Scientist: The target is mouse D-dopachrome decarboxylase: PFVELETNLPASRIPAGLENRLCAATATILDKPEDRVSVTIRPGMTLLMNKSTEPCAHLLVSSIGVVGTAEQNRTHSASFFKFLTEELSLDQDRIVIRFFPLEAWQIGKKGTVMTFL

The starting antibody Fv, numbered sequentially along each chain, is: VH: EVQLLESGGGLVQPGGSLRLSCAASGFIDDDDLFSWVRQAPGKGLEWVSSIRGSGSSTYYADSVKGRFTISRDNSKNTLYLQMNSLRAEDTAVYYCARKRFPSPRVPISTIVWGQGTTVTVSS VL: QAVLTQPASLSASPGASASLTCTLRSGSRVIIFNVYWYQQKPGSPPQYLLRYLSDFDKQQGSGVPSRFSGSKDASANAGILLISGLQSEDEADYYCMILGKLRFVFGGGTKLTVL

Predicted starting complex, target first:
């Protein structure tokens, strides 16, 4: 799985160790091996959400087989929101999550695609 | 119906060695997480070691680091725990456990346990 | 390093409810972990009861009665196993477990006595 956090919070407002805790949370929420989770944190972004530049965040969640239905994503969204609101001190209305289902052939690794690994 | 079967337990003297086996039914997925968990008589469950189905990563409890080695044999769907420099406190029932992660082929994750094999370290 | 702490023992009457706690003692929050629960009777291996992540993401083990349920107390950083309508057969050791950093972490276990 790939998880990317984009926020207009400055780097100084990002809790220390967030990348490791987000990695662990993502592995649990998606029920995927923790060593297969790739985490990116992009602080200091220019973001406009609901016509406001107040503190906010986007979370992008990409995975094979576990983010493909509304029922799955409703469950994931509830858990990710609890994590993000606690870690970043953001209101729920300042967070948006986007889910991207992937197929194995869409992920390049070791010079090939996951289909052949 | 049995998905994991441990073997290789027995009586051994302190300082001795023993190799436990865990035969897994079905194919081993690279993402599977296999673990050894032990329970000393009258005590709780203690995680000992884990290995990925691929063999790419191994993990050990501090109490066994340097003495125990977890490994796998793809051709036999079998995992091993090589236990060296055994001590009386290693006396326990040793369980094998398998965590399967969701995938297109296995949509629901599971954790299954074997029946256990007994190791007794005694003079 | 993650440590799960359980009370060593708990007693409750038949027909009553028992609330077994599993406290995570580390810098991590229990809300991000599946809390797995196991029942062990003397002379037998542990048997899977259930896991609980949230009210929307939980699983009952095969054949496990609905009177067993999971929850969490976020303020105490603890997982909870609730057993309602206690029966004498519920007398057992109960272990909680989380999977963190691809390692199983077990609580010390709670001996439930049904008086």
């Amino acid at each position: 799985p790939f998880v990317e956090l984009e926020t207009n919070l400055p780097a100084s407002r990002i809790p220390a160790g967030l990348e490791n805790r987000l990695c662990a949370a993502t592995a649990t929420i998606l029920d995927k091996p923790e060593d297969r989770v790739s985490v990116t944190i992009r602080p200091g972004m220019t973001l406009l959400m609901n016509k406001s530049t107040e503190p906010c965040a986007h979370l992008l969640v990409s995975s094979i087989g576990v983010v493909g239905t509304a029922e799955q994503n409703r469950t994931h969204s509830a858990s990710f929101f609890k994590f993000l609101t606690e870690e970043l001190s953001l209101d729920q209305d300042r967070i948006v999550i986007r889910f991207f289902p992937l197929e194995a052939w869409q992920i390049g690794k070791k010079g090939t695609v996951m289909t052949f690994l | 119906e049995v998905q994991l079967l441990e073997s290789g337990g027995g009586l051994v003297q302190p300082g001795g060695s023993l190799r436990l086996s865990c035969a897994a039914s079905g194919f081993i997925d690279d993402d599977d997480l296999f673990s050894w968990v032990r329970q000393a008589p009258g005590k709780g469950l203690e995680w000992v070691s884990s290995i990925r189905g691929s063999g790419s990563s191994t993990y050990y409890a501090d109490s066994v680091k340097g003495r125990f080695t977890i490994s796998r044999d793809n051709s036999k769907n079998t995992l091993y725990l090589q236990m060296n420099s055994l001590r009386a406190e290693d006396t326990a029932v040793y369980y094998c456990a398998r965590k399967r992660f969701p995938s297109p082929r296995v949509p629901i994750s599971t954790i299954v346990w074997g029946q256990g094999t007994t190791v007794t370290v005694s003079s | 390093q993650a440590v799960l702490t359980q009370p060593a023992s708990l007693s409750a009457s038949p027909g009553a409810s028992a609330s077994l706690t599993c406290t995570l003692r580390s810098g991590s929050r229990v809300i991000i972990f599946n809390v797995y629960w196991y029942q062990q009777k003397p002379g037998s291996p542990p048997q899977y009861l259930l896991r609980y992540l949230s009210d929307f993401d939980k699983q009952q083990g095969s054949g496990v009665p609905s009177r067993f349920s999971g929850s969490k107390d976020a303020s105490a950083n603890a997982g909870i196993l609730l057993i309602s309508g206690l029966q004498s057969e519920d007398e057992a050791d109960y272990y909680c477990m989380i999977l963190g950093k691809l390692r199983f972490v077990f609580g010390g276990g709670t001996k439930l006595t049904v008086l």

Colleague: Every structure and binding effect here is computed rather than measured, reflecting how a structure prediction model judges the interface.

Scientist: What happens with heavy-chain P to E at position 104, plus light-chain I to R at position 31 and K to S at position 101?

Colleague: The starting design has no reliable placement on the target, so the old contacts are unknown. Predicted binding is stronger, and this variant becomes the incumbent. Light-chain R31 forms salt bridges with target E86 and E87, and light-chain S101 makes a backbone hydrogen bond to target E34. Heavy-chain E104 rests against target I64, near the like charge of target E103. Arginine plausibly suits the acidic pair, but no replacement can be credited alone.

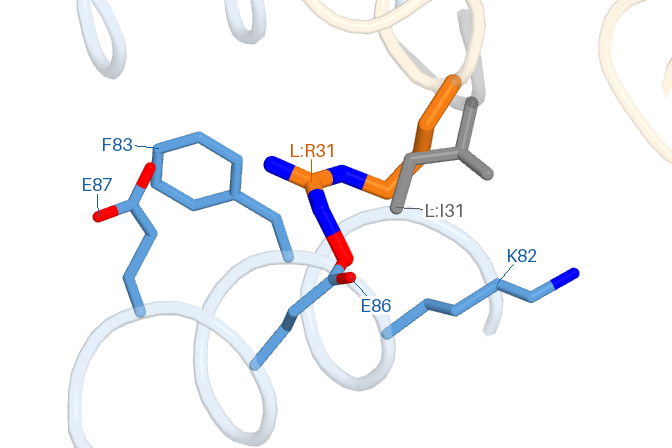
Light-chain I to R at position 31 is shown with target K82, F83, E86 and E87, with the old side chain gray, the new orange and the target residues blue. Dashes in these pictures mark polar contacts in a single prediction; only those that persist from model to model count as bonds in the text.

Scientist: What about heavy-chain F to N at position 101 and P to E at position 102, with light-chain F to K at position 33?

Colleague: Heavy-chain F101 lies against target K32 and P33. Heavy-chain P102 contacts target D31 and V66, with a backbone hydrogen bond to K32, while light-chain F33 grazes target T28. The combination is expected to reduce affinity, so the incumbent stays. No dependable pose emerges. Losing the aromatic ring and putting an acid beside target D31 could both contribute.

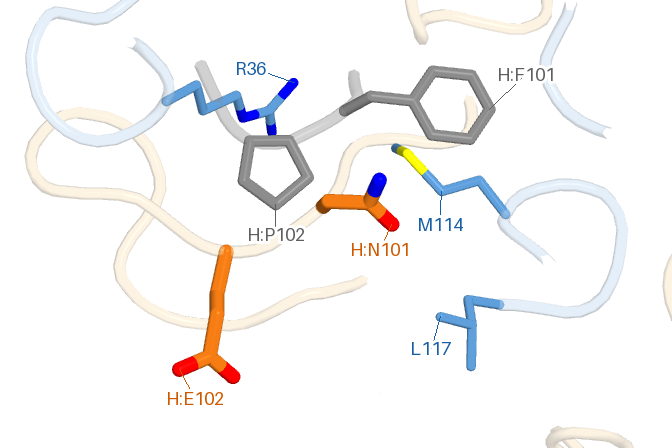
Heavy-chain F to N at position 101 and P to E at position 102 appear with target R36, M114 and L117, the old binder overlaid on the new pose.

Scientist: And heavy-chain D to V at position 31 with F to M at position 101?

Colleague: Heavy-chain D31 touches target P33 and forms a salt bridge with target R36, while heavy-chain F101 covers target K32 and P33. Predicted binding is far weaker, and neither replacement is kept. The new contacts are uncertain, but valine cannot form that salt bridge, and methionine may cover the loop less well than a flat ring.

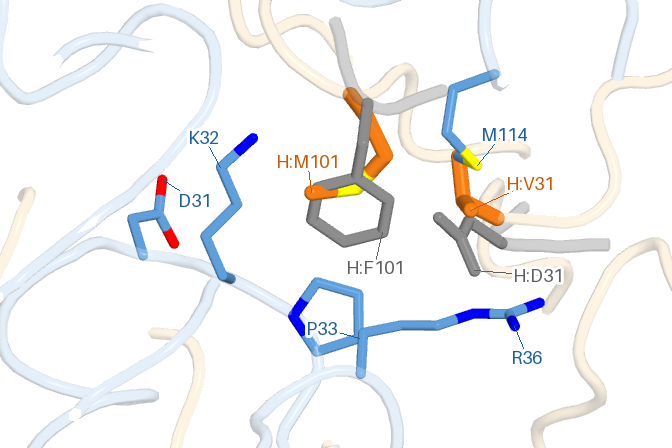
Heavy-chain D to V at position 31 and F to M at position 101 appear with target D31, K32, P33, R36 and M114, the old binder overlaid on the new pose.

Scientist: How does light-chain I to V at position 32 fare with S to H at position 54?

Colleague: Light-chain I32 sits against target A25 and F83, with a backbone hydrogen bond to T28, and light-chain S54 brushes target S79. Predicted binding weakens, leaving the incumbent in place. The variant cannot be placed reliably. Histidine might crowd the helix around target S79, though the two effects are not separated.

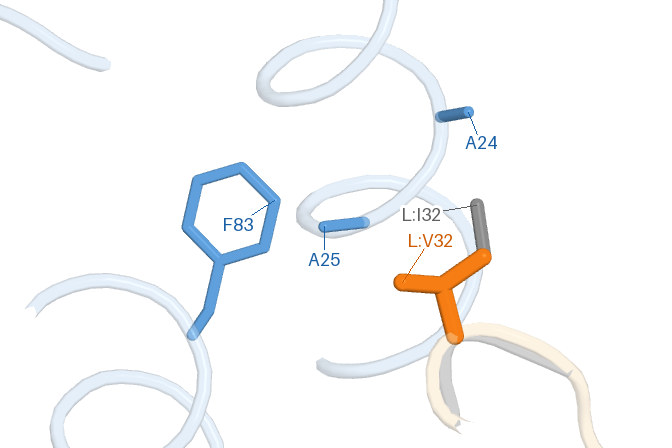
Light-chain I to V at position 32 is shown with target A24, A25 and F83.

Scientist: Suppose light-chain I to V at position 32 comes with heavy-chain P to L at position 102?

Colleague: The isoleucine contacts target A25, T28 and F83, and the proline meets target D31, K32 and V66. This pair is expected to enhance affinity, and both carry forward. Valine keeps the isoleucine's contacts. Heavy-chain L102 adds a backbone-to-backbone hydrogen bond with target D31, which heavy-chain F101 now also touches. Unlike proline, leucine has a backbone NH to donate, which may explain the gain.

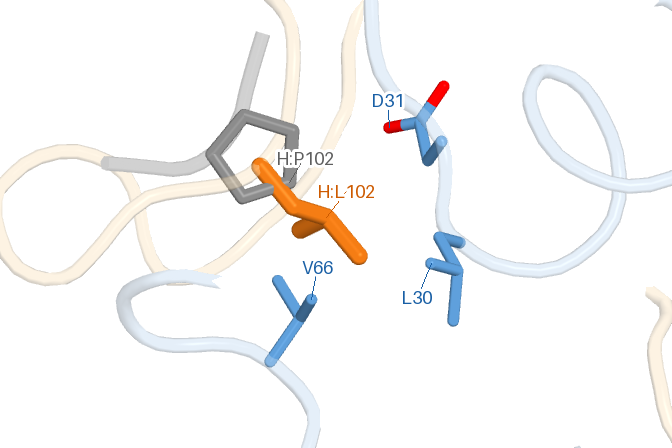
Heavy-chain P to L at position 102 is shown with target L30, D31 and V66.

Scientist: What of light-chain F to Y at position 33 and S to K at position 101?

Colleague: The phenylalanine skims target T28, and the serine has a backbone hydrogen bond to target E34. Stronger predicted binding makes this the incumbent. Tyrosine lightly touches target A24 and T28, while lysine retains the backbone bond. Its positive charge may suit the acidic surroundings, although no salt bridge appears.

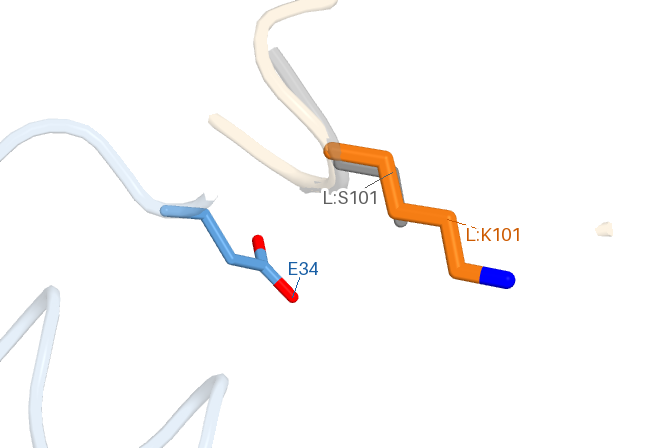
Light-chain S to K at position 101 is shown with target E34.

Scientist: And heavy-chain R to K at position 52 with E to P at position 104?

Colleague: The arginine contacts target P33 and forms a salt bridge with D35, close to the target's positive R36. The glutamate lies against target G65, near E103. Predicted binding is slightly stronger, so both are kept. Lysine preserves the salt bridge, still near target R36, and proline meets target I64. Heavy-chain D31 gains packing against target R36, while heavy-chain L102 loses some hydrogen bonding to target D31. Relieving repulsion from target E103 may help.

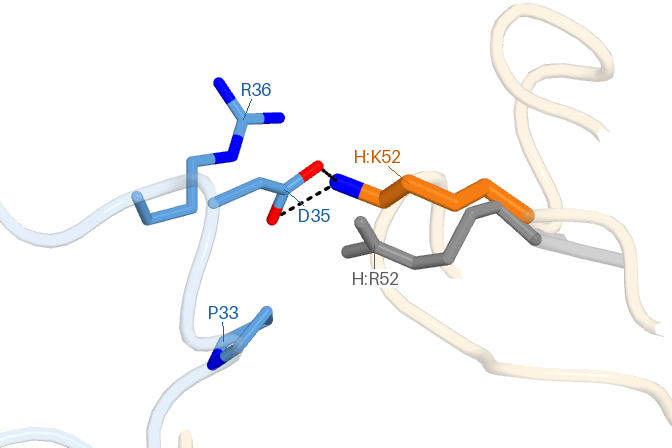
Heavy-chain R to K at position 52 is shown with target P33, D35 and R36.

Scientist: What follows from light-chain V to Y at position 32 and D to Y at position 57?

Colleague: The valine nestles against target A24, A25 and F83, with its backbone bond to T28. The aspartate just reaches target I29 and T75. These replacements are expected to reduce affinity greatly and are dropped. Light-chain Y32 keeps target T28 and F83 and hydrogen-bonds to E87, but loses the alanines, and light-chain R31 loses its salt bridge to target E87. Light-chain Y57 packs against target T75. The ring at position 32 is probably too bulky, outweighing the added contacts.

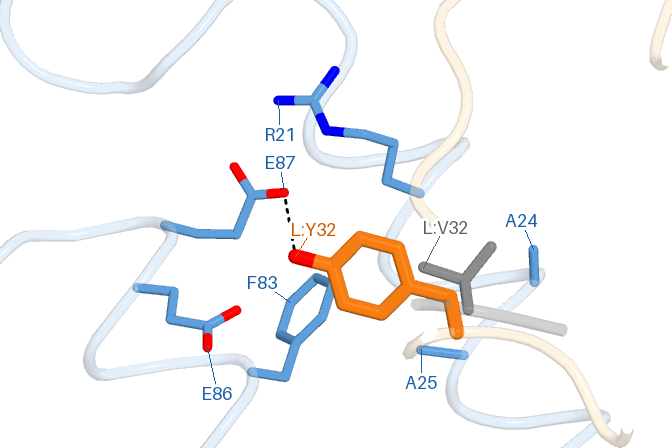
Light-chain V to Y at position 32 is shown with target R21, A24, A25, F83, E86 and E87.

Scientist: How about heavy-chain L to P at position 102 with light-chain V to I at position 32?

Colleague: The leucine touches target D31 and V66 and has backbone bonds to D31 and K32. The valine meets target A24, A25, T28 and F83. Predicted binding is much weaker, so the incumbent holds. Proline loses the backbone pairing with target D31, and isoleucine lacks the contact with target A24. That supports a role for the backbone NH, though again both positions change together.

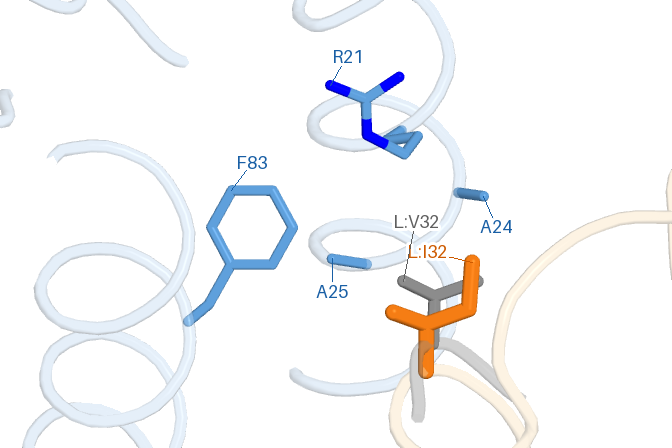
Light-chain V to I at position 32 is shown with target R21, A24, A25 and F83.

Scientist: And heavy-chain F to Y at position 101 with light-chain G to Q at position 100?

Colleague: The phenylalanine spans target D31, K32 and P33, while the glycine hardly reaches target E34. Predicted binding is about the same, and the incumbent remains. Tyrosine covers the same residues, and glutamine stays peripheral. Nearby contacts shift, including the loss of heavy-chain L102's backbone pairing with target D31 for another hydrogen bond to that residue. Either ring seems to fit.

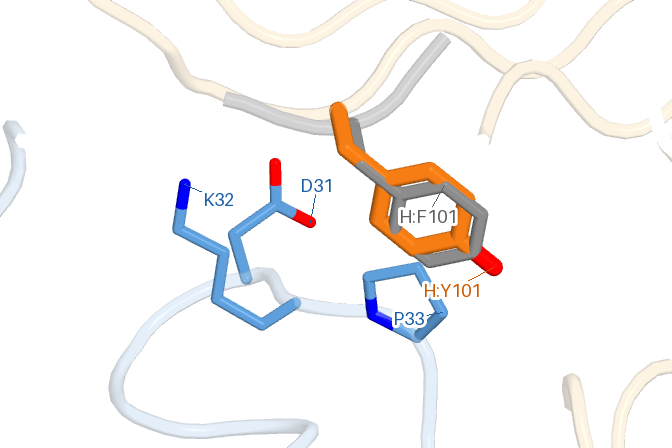
Heavy-chain F to Y at position 101 is shown with target D31, K32 and P33.

Scientist: What do light-chain N to T at position 34 and L to N at position 102 do?

Colleague: Light-chain N34 grazes target T28, and light-chain L102 leans on target P33 and D35. Expected affinity is essentially unchanged, so neither is adopted. Threonine remains marginal, the new asparagine only brushes target D35, and some heavy-chain packing against target D35 and R36 disappears. The leucine's packing appears dispensable here.

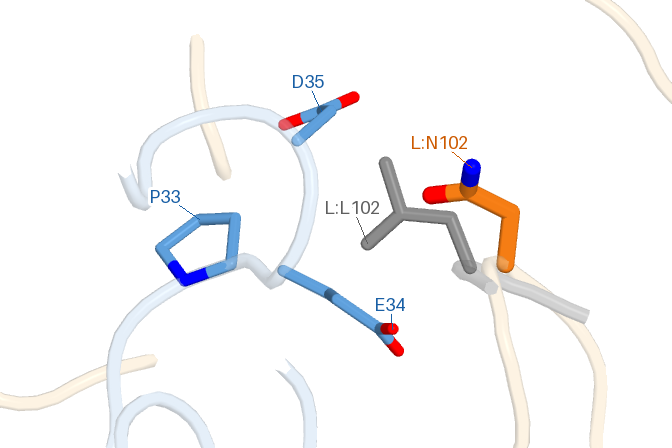
Light-chain L to N at position 102 is shown with target P33, E34 and D35.

Scientist: What about light-chain K to S at position 101 alone?

Colleague: The lysine makes a backbone hydrogen bond to target E34. Predicted binding is probably weaker, and lysine stays. Serine keeps that bond, but heavy-chain D31 and K52 lose packing against target R36 and D35, respectively. Lysine may help through longer-range attraction or by steadying the pose.

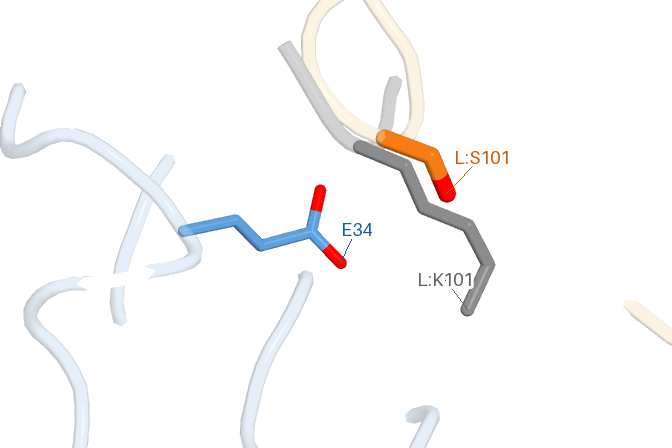
Light-chain K to S at position 101 is shown with target E34.

Scientist: And heavy-chain S to Q at position 103, with light-chain D to N at position 57 and L to K at position 102?

Colleague: The serine skims target K32, the aspartate skims target I29 and T75, and the leucine rests on target P33 and D35. A large reduction in affinity is expected, so the incumbent stands. Without a trustworthy pose, the contacts cannot explain the loss or single out a replacement.

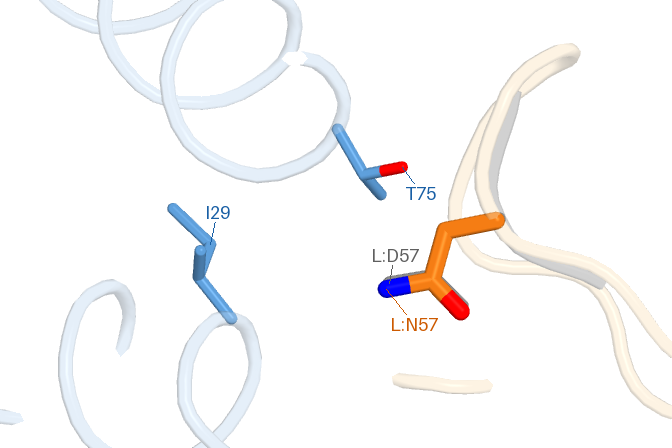
Light-chain D to N at position 57 is shown with target I29 and T75.

Scientist: How does light-chain L to F at position 53 fare?

Colleague: The leucine lies against target T28 and I29. This replacement is expected to enhance affinity and joins the incumbent. Phenylalanine touches the same residues, so the contacts alone do not explain the gain, but its broader face may cover the helix better.

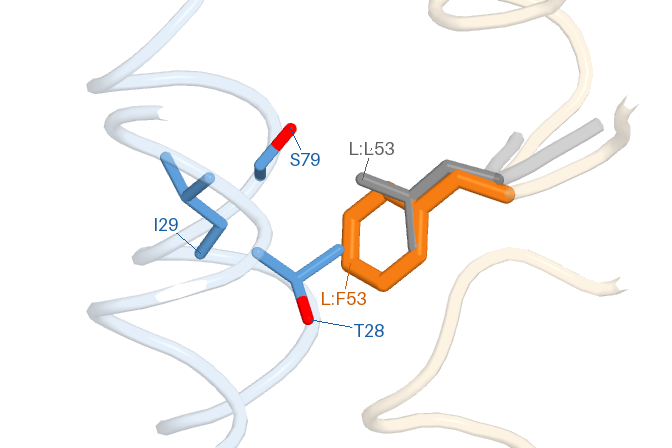
Light-chain L to F at position 53 is shown with target T28, I29 and S79.

Scientist: Which design is best overall?

Colleague: That variant, with a confidently modelled interface and far stronger predicted binding than the start: VH: EVQLLESGGGLVQPGGSLRLSCAASGFIDDDDLFSWVRQAPGKGLEWVSSIKGSGSSTYYADSVKGRFTISRDNSKNTLYLQMNSLRAEDTAVYYCARKRFLSPRVPISTIVWGQGTTVTVSS VL: QAVLTQPASLSASPGASASLTCTLRSGSRVRVYNVYWYQQKPGSPPQYLLRYFSDFDKQQGSGVPSRFSGSKDASANAGILLISGLQSEDEADYYCMILGKLRFVFGGGTKLTVL

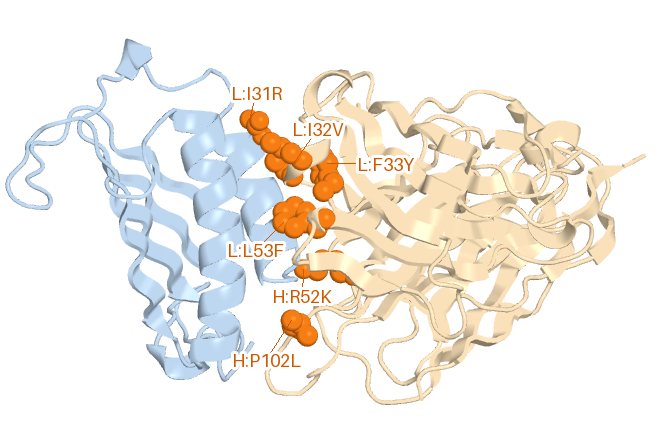
The whole final complex is shown with the target pale blue, the binder pale orange and side chains that differ from the start as orange spheres.

Scientist: What does this target want from a binder?

Colleague: Along target D31 to R36, the predictions favor an aromatic ring at heavy-chain 101 and leucine, with its free backbone NH, at heavy-chain 102. Complementary charges surround them: heavy-chain D31 pairs with target R36, heavy-chain K52 with target D35, and heavy-chain K99 with target D31. Lysine is probably preferable to serine at light-chain 101.

On the target's helices, they favor arginine at light-chain 31 facing E86 and E87, compact valine at light-chain 32 against A24, A25 and F83, and phenylalanine at light-chain 53 over T28 and I29. They disfavor variants with proline or glutamate at heavy-chain 102, a bulky ring at light-chain 32, no ring at heavy-chain 101 or no acid at heavy-chain 31. Only light-chain 53 and 101 are varied alone, so the other preferences are inferred from contacts and combined replacements.